Editing a nanobody against RusA

The target was the crossover junction endodeoxyribonuclease RusA from Coriobacteriales: MVRRFEVPGRLPGLNEYTRACRSHWAVGAKLKRESTRLVAACARAARVGRFFGPVTVTCRWVERDSRRDLDNVAFGMKFVLDGLVEAGVIGDDDQRHVGGISSEFSIDKRKPRVVVTITGEDMHWRSS

The starting binder was a 123-residue nanobody: EVQLLESGGGEVQPGGSLRLSCAASGFIFSLSDMSWYRQAPGKQREWVSTINVVSVAKYAESVKGRFTISRDNAKNTLYLQMSSLRAEDTAVYYCAKISKLAGYDGGGYRDYWGQGTLVTVKP

A model of the two together, with the target as the first chain:
Amino acid sequence: MVRRFEVPGRLPGLNEYTRACRSHWAVGAKLKRESTRLVAACARAARVGRFFGPVTVTCRWVERDSRRDLDNVAFGMKFVLDGLVEAGVIGDDDQRHVGGISSEFSIDKRKPRVVVTITGEDMHWRSS
Amino acid sequence: EVQLLESGGGEVQPGGSLRLSCAASGFIFSLSDMSWYRQAPGKQREWVSTINVVSVAKYAESVKGRFTISRDNAKNTLYLQMSSLRAEDTAVYYCAKISKLAGYDGGGYRDYWGQGTLVTVKP
């Protein structure tokens, strides 16, 4: 079972989130909440549904250019997982629900985005 | 299954130091905010400290300057270095992954707790 959706634009990277948290705890909290809610909204709009077994979550990070380091960009996986839980796509972020994560990278000057692919054994996909 | 196993508790004189450890498994530790709580005899469990995924820490006022929370993502281990211990620090200390703590959280939907490790500071 494979489901896919996109998050337009860019999620905060490691460096931006670190600066927000070090500025003030509440600034970091706001950035996390906004990013999590954006992912959840995109997943709901795409009608991704629910997985009941463990999933692999793959993000293709489509950046405008190569200026951000790959590990900085891939930090956004934090917000993707939190958003999938918030949207009810997965029940929790533990290993019973998330069996793997992976990142892929590409460049598109015109349409930066995150392409989220969820792969799992969803025994309920036919009824949704 | 999420498992949190605390260790390093013991008996210590006032002014002494202890380092607590928490071995974590069953979740992606590096993407989870982690916390320490404590519960003194006859009292409610209270928050001690939280460290987020980028190693920024927050402390309860009562322990600020004396306790240091840290994490080792390669070893899936959370630490609490306690210094200048006082009798009022006597408690069972719990490692926690709290999903919906105000501000930052450990992610996910459920809260998870360890079994605790006892710290006793002699009067």
């Amino acid at each position: 079972m494979v489901r896919r959706f996109e998050v337009p634009g860019r999620l905060p990277g490691l460096n931006e989130y670190t600066r927000a948290c070090r500025s003030h705890w509440a600034v970091g909290a706001k950035l996390k909440r906004e990013s999590t809610r954006l992912v959840a909204a995109c997943a709901r709009a795409a009608r991704v549904g629910r997985f009941f077994g463990p999933v692999t979550v793959t993000c293709r990070w489509v950046e405008r250019d190569s200026r951000r380091d790959l590990d900085n960009v891939a930090f956004g996986m934090k917000f993707v997982l939190d958003g999938l839980v918030e949207a009810g796509v997965i029940g929790d972020d533990d290993q019973r629900h998330v069996g793997g994560i992976s990142s892929e990278f590409s460049i598109d000057k015109r349409k930066p985005r995150v392409v989220v692919t969820i792969t799992g054994e969803d025994m309920h996909w036919r009824s949704s | 299954e999420v498992q949190l196993l605390e260790s390093g508790g013991g008996e210590v004189q006032p002014g002494g130091s202890l380092r607590l450890s928490c071995a974590a498994s069953g979740f992606i530790f590096s993407l989870s905010d982690m916390s320490w709580y404590r519960q003194a005899p006859g009292k409610q469990r209270e928050w001690v400290s939280t460290i987020n995924v980028v190693s920024v820490a927050k402390y309860a006022e009562s322990v600020k300057g004396r306790f240091t929370i840290s994490r080792d993502n390669a070893k899936n281990t959370l630490y609490l270095q306690m210094s200048s211990l006082r009798a009022e620090d006597t408690a069972v200390y719990y490692c926690a992954k709290i999903s919906k703590l105000a501000g930052y959280d450990g992610g996910g939907y459920r809260d998870y707790w360890g079994q605790g490790t006892l710290v006793t500071v002699k009067p």

Residues are numbered sequentially along each chain, not by an antibody scheme. No experiment stands behind these structures or binding outcomes; all are predictions.

The site combined an acidic target loop, Asp92 to Asp94, with helices carrying Asp82, Val85 and Glu86 and a largely nonpolar patch of Tyr17, Thr18, Cys21, Trp25 and Phe75. The binder's CDR2 covered that patch, CDR3 met the acidic loop, and CDR1 reached target Lys78, Asp94, Gln95 and Ile101. Each trial edited the best design so far, called the baseline.

Trial 1 made Lys100→Pro and Gly107→Ala in CDR3. Relative to the baseline, they strengthened the predicted association. Lys100 had lacked a stable contact, whereas Pro100 rested against target Asp82, Val85 and Asp93, and binder Leu101 now reached Val85. Ala107 gave up glycine's marginal contacts. Both edits may have stiffened the loop, and both were carried forward.

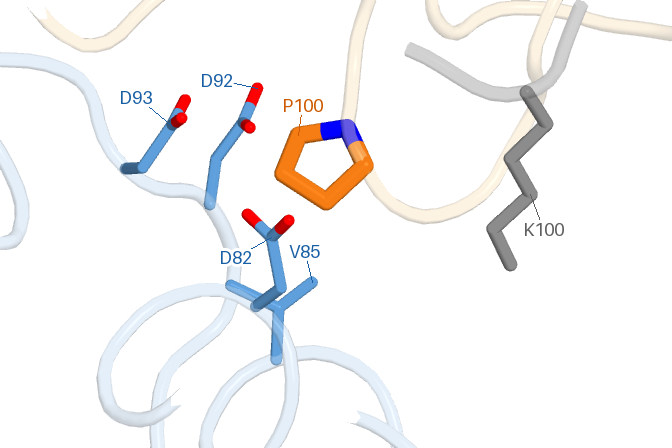
Lys100→Pro near target Asp82, Val85 and Asp93, with the old binder laid onto the new pose (old side chain gray, new orange, target residues blue). In every panel, a dashed line is a polar contact in that particular model; only those that persist from model to model count as bonds in the text.

Trial 2 made Gly26→Ser in CDR1 and the reversion Pro100→Lys. As a result, predicted affinity decreased. Ser26 preserved the backbone hydrogen bond to target Gln95, but Lys100 lost proline's packing, making the reversion the likelier cause.

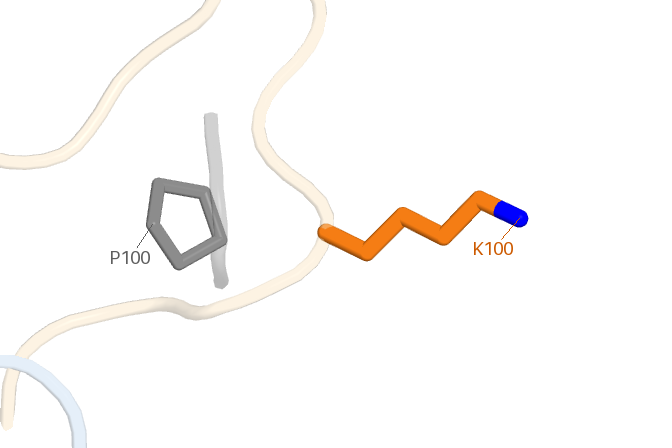
Pro100→Lys, with the old binder laid onto the new pose and no target residue near enough to draw.

In trial 3, the Val56→Phe and Pro100→Tyr variant was built from the baseline, and it was the weaker predicted binder. In CDR2, Phe56 kept target Cys21 but exchanged Trp25 for Thr18 and Arg22. Tyr100 lay against target Thr36, Asp82 and Glu86, hydrogen bonding to the last. Binder Val54 lost target Thr18 and binder Leu101 lost Val85, suggesting that the large rings displaced their neighbors.

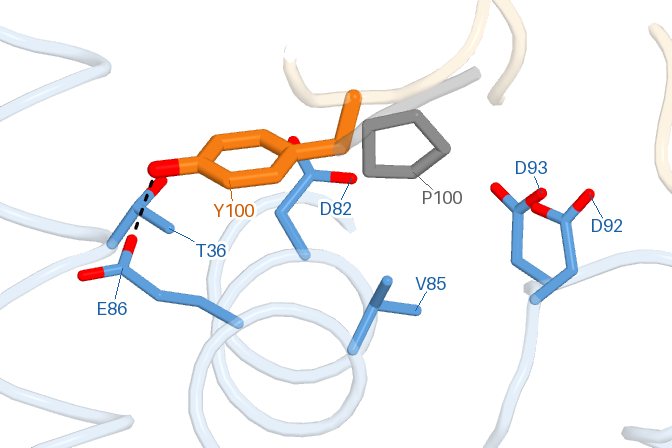
Pro100→Tyr among target Thr36, Asp82, Val85 and Glu86.

With Val54→Ser in trial 4, the modelled association deteriorated sharply. This CDR2 valine had nestled among target Tyr17, Thr18, Cys21 and Phe75. The variant could not be placed reliably, so its contacts were unknown, but a small hydroxyl side chain probably suited this nonpolar patch poorly.

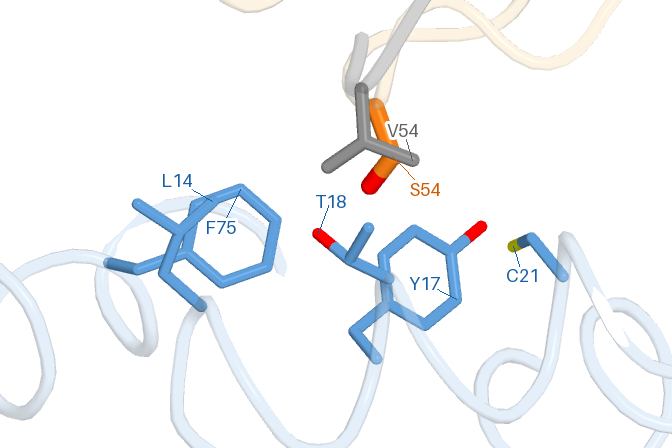
Val54→Ser laid onto the earlier design's pose, with target Leu14, Tyr17, Thr18, Cys21 and Phe75.

Trial 5 evaluated Leu101→Arg, Ala102→Arg and Gly106→Pro in CDR3, and the result was a tighter predicted binder than the baseline. Arg101 kept leucine's contact with target Val85 but not Glu86, while positions 102 and 106 had no lasting contact before or after. The contacts did not explain the gain, though positive charge near an acidic surface or a stiffer loop might. All three edits were kept.

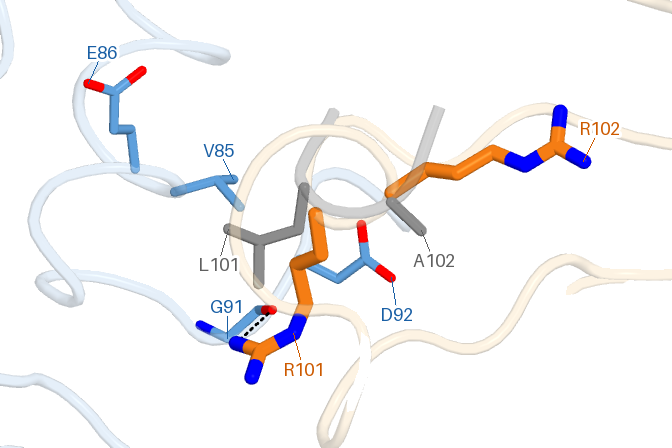
Leu101→Arg and Ala102→Arg beside target Val85, Glu86, Gly91 and Asp92.

In trial 6, swapping in Asp111→Leu left the nanobody a stronger predicted binder. Neither side chain at this CDR3 position held the target, but contacts shifted elsewhere. Binder Arg102 gained a hydrogen bond to the backbone of target Gly91, and binder Gly103 paired backbones with target Glu86. Against that, binder Glu1 lost its salt bridge to target Arg96, binder Val53 left Tyr17, and Arg101 left Val85 and lay near the target's like-charged Arg33. The benefit was presumably indirect, through loop shape or reduced negative charge. This design became the baseline.

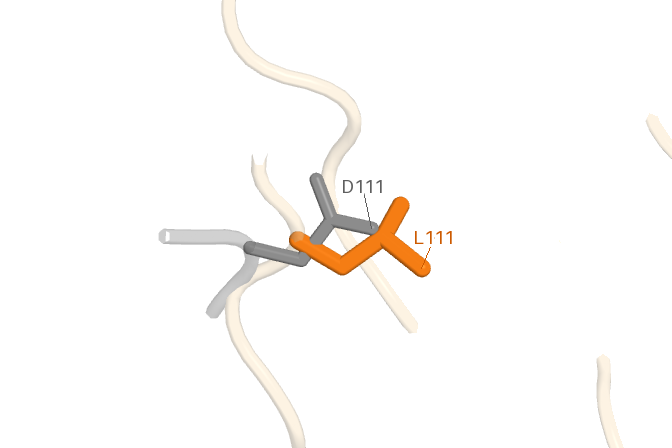
Asp111→Leu, with no target residue within drawing range.

Trial 7 made Pro100→Ala alone. Relative to the baseline, it greatly weakened the computed association. Ala100 still touched target Val85 and Asp93 and added a backbone hydrogen bond to Asp92, but it lost Asp82, and the hydrogen bonds from binder Arg102 and Gly103 disappeared. Proline's ring restricts the backbone, so it probably both filled this spot and positioned the residues after it.

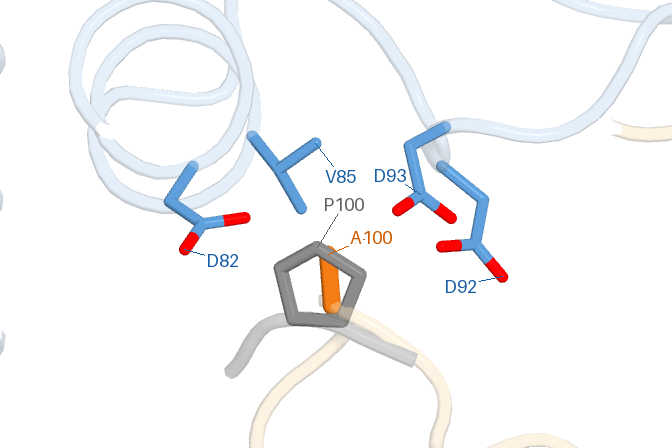
Pro100→Ala with target Asp82, Val85, Asp92 and Asp93.

Trial 8 made Gly26→Tyr, and predicted affinity roughly held. The backbone hydrogen bond to target Gln95 survived, as it had with serine, and the tyrosine added packing there. Binder Val53 and Tyr112 also gained packing, on target Tyr17 and Asp92. The backbone apparently mattered more than the side chain at position 26, and glycine stayed.

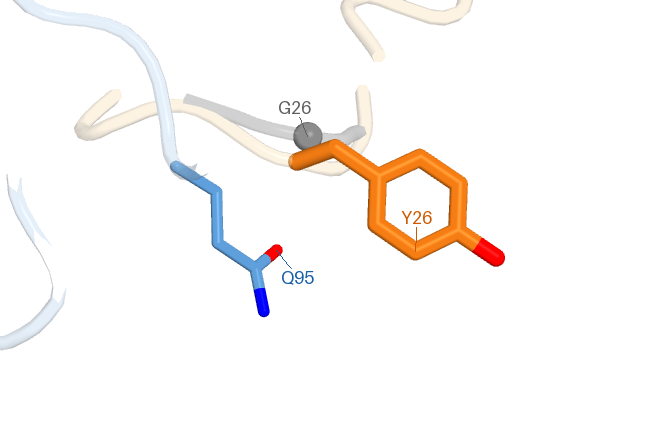
Gly26→Tyr beside target Gln95.

In trial 9, the Pro100→Phe and Arg102→Ala variant was predicted to be much the weaker binder. Phe100 met target Lys32 and Asp82 but not Val85 or Asp93. Ala102 could not replace arginine's hydrogen bond to target Gly91, and binder Arg110 lost its own bond there. Either edit could have loosened CDR3.

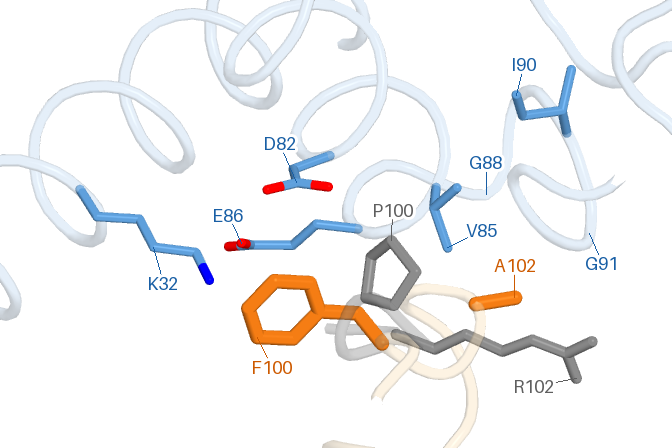
Pro100→Phe and Arg102→Ala with target Lys32, Asp82, Val85 and Gly91.

With Val56→Ala, Pro100→Phe and Arg102→Ala in trial 10, the modelled association deteriorated severely. Ala56 touched target Trp25 instead of Cys21, and binder Val54 lost Thr18. Phe100 reached target Asp82 and Val85 but missed Asp93, while Ala102 only grazed the surface. The two CDR3 edits had already been costly together, so the effect of Ala56 remained unclear.

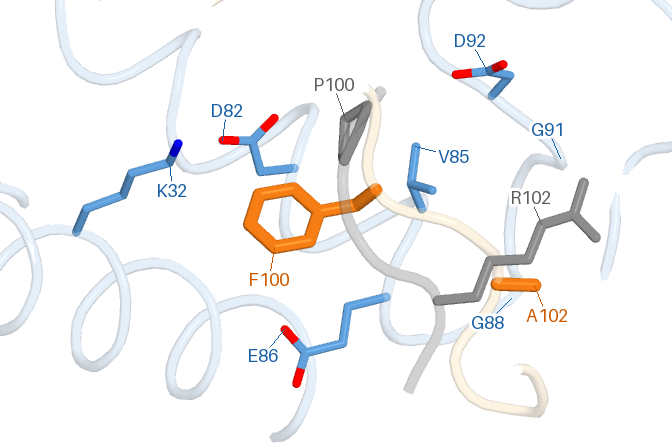
Pro100→Phe and Arg102→Ala with target Asp82, Val85, Glu86 and Gly91.

Trial 11 evaluated Phe27→Ser in CDR1 with Lys97→Thr and Arg110→Gln in CDR3, giving a far looser predicted binder than the baseline. Phe27 had leaned on target Asp94, while Lys97 and Arg110 had formed salt bridges with target Asp93 and Asp92. No dependable pose emerged. Removing a ring and two positive charges plausibly released the acidic loop, though no single edit could be blamed.

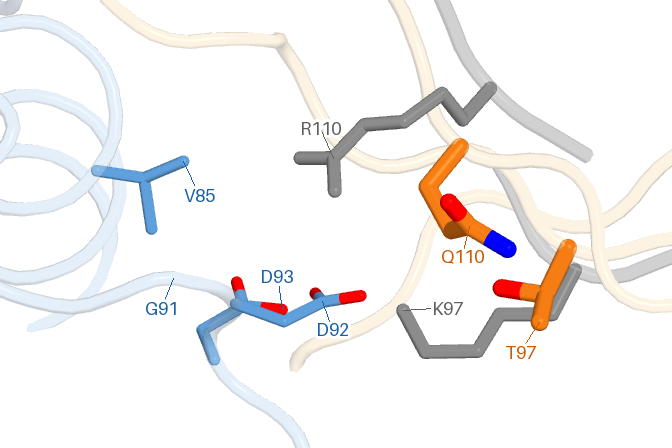
Arg110→Gln and Lys97→Thr with target Val85, Gly91, Asp92 and Asp93.

In trial 12, swapping in Asn52→Leu, Pro100→Asn and Arg110→Tyr left a much weaker predicted binder. In CDR2, Leu52 settled against target Cys21 and Trp25, where asparagine had made little contact. Asn100 traded proline's packing for a hydrogen bond to the backbone of target Asp82, and Tyr110 lost arginine's links to Gly91 and Asp92. The bonds from binder Arg102 and Gly103 also vanished. These losses seemed to outweigh any gain in CDR2.

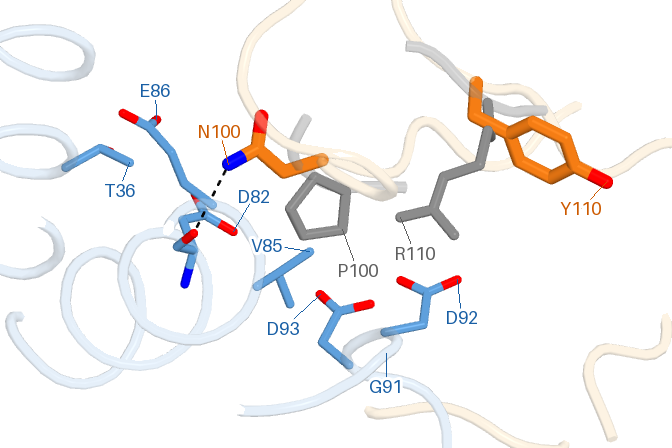
Pro100→Asn and Arg110→Tyr with target Asp82, Val85, Gly91 and Asp92.

Trial 13 combined Lys58→His, Pro100→Asn and Arg102→Thr. Relative to the baseline, they greatly weakened the predicted association. His58 in CDR2 retained lysine's contact with target Trp25. Asn100 engaged only target Asp82, and neither Thr102 nor binder Arg110 bonded to target Gly91, again pointing toward CDR3.

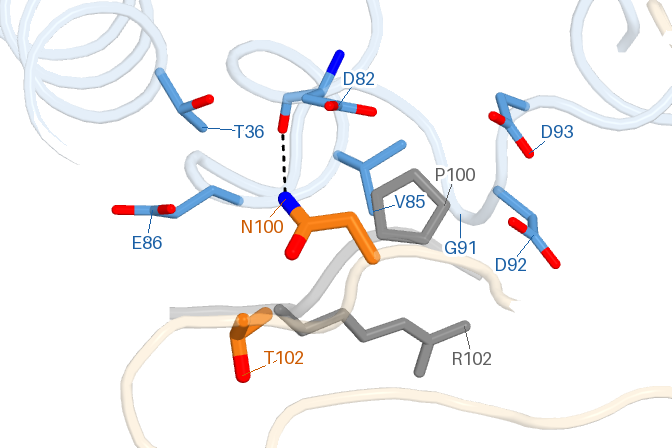
Pro100→Asn and Arg102→Thr with target Asp82, Val85, Glu86 and Gly91.

Trial 14 made Pro100→Lys and Arg101→Gly. As a result, computed affinity fell steeply. Lys100 formed a salt bridge with target Asp82 but approached the target's positive Lys78. Gly101 removed the like-charge pairing with target Arg33, yet binder Arg102 and Gly103 lost their hydrogen bonds and Arg110 its salt bridge. A more flexible loop may have cost more than the new charge pair supplied.

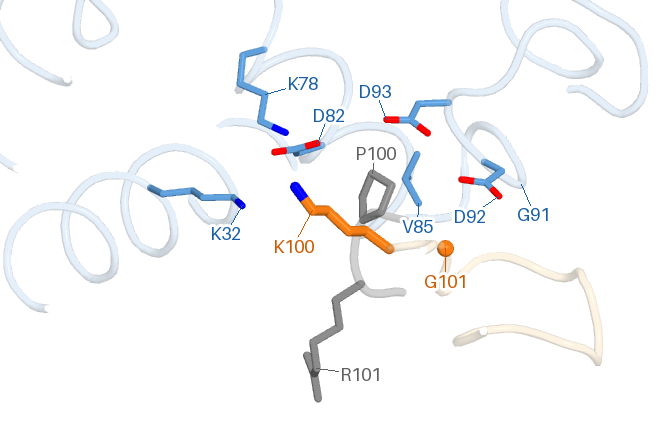
Pro100→Lys and Arg101→Gly with target Lys78, Asp82, Val85 and Asp92.

In trial 15, the Ser32→Tyr variant was built, and it was by far the weaker predicted binder. This CDR1 serine had only brushed target Lys78 and Asp93. Tyrosine pressed against Asp93 and hydrogen bonded to it, while binder Arg102 lost target Gly91. The added contacts did not explain the decline; perhaps the ring crowded the acidic loop.

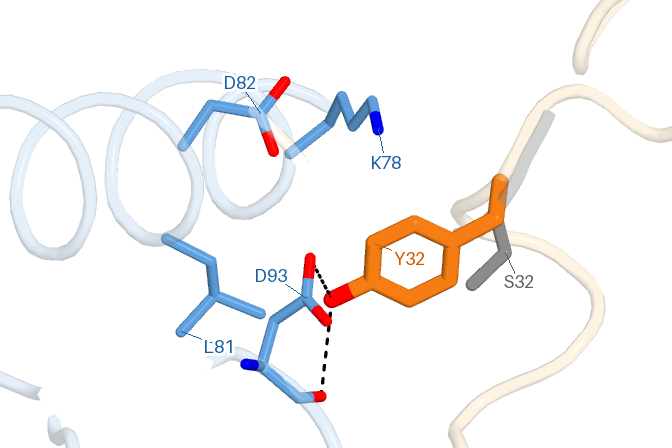
Ser32→Tyr with target Lys78, Leu81, Asp82 and Asp93.

With Ile28→Met in trial 16, the modelled association seemed to hold. Methionine kept this CDR1 position's contact with target Ile101 and also reached target Val98. Either hydrophobic side chain apparently served, and isoleucine stayed.

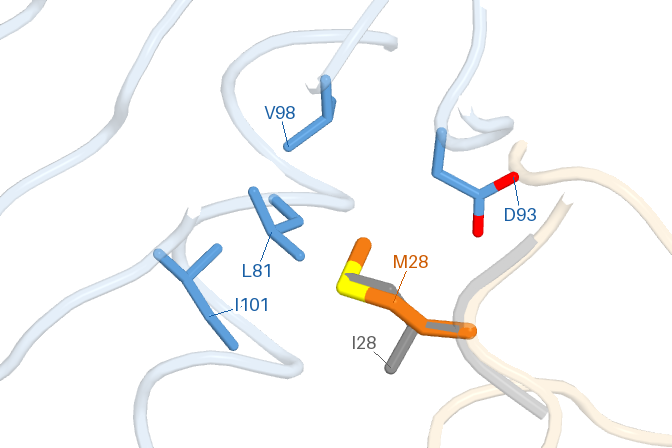
Ile28→Met with target Leu81, Asp93, Val98 and Ile101.

The best design came from trial 6 and carried Lys100→Pro, Leu101→Arg, Ala102→Arg, Gly106→Pro, Gly107→Ala and Asp111→Leu. It was predicted to bind far better than the start, with a confidently modelled interface.

Its sequence was: EVQLLESGGGEVQPGGSLRLSCAASGFIFSLSDMSWYRQAPGKQREWVSTINVVSVAKYAESVKGRFTISRDNAKNTLYLQMSSLRAEDTAVYYCAKISPRRGYDPAGYRLYWGQGTLVTVKP

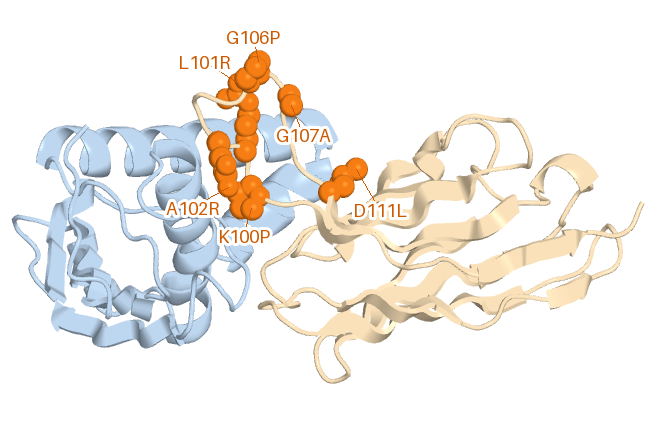
The whole final complex, with the target pale blue, the binder pale orange and side chains that differ from the start as orange spheres.

The predictions favored a binder that met RusA's acidic loop with positive side chains, Lys97 and Arg110, supported by Phe27 against target Asp94 and Arg102 at the backbone of target Gly91, although these positions were only edited in combination. They favored proline at binder position 100, where every variant with a replacement fared worse, and leucine over aspartate at 111. On the nonpolar patch they favored hydrophobic Val54, while binder position 26 tolerated tyrosine and 28 methionine. They argued against a small polar residue at 54, a bulky ring at 32, and trading Pro100 for an extra hydrogen bond or salt bridge.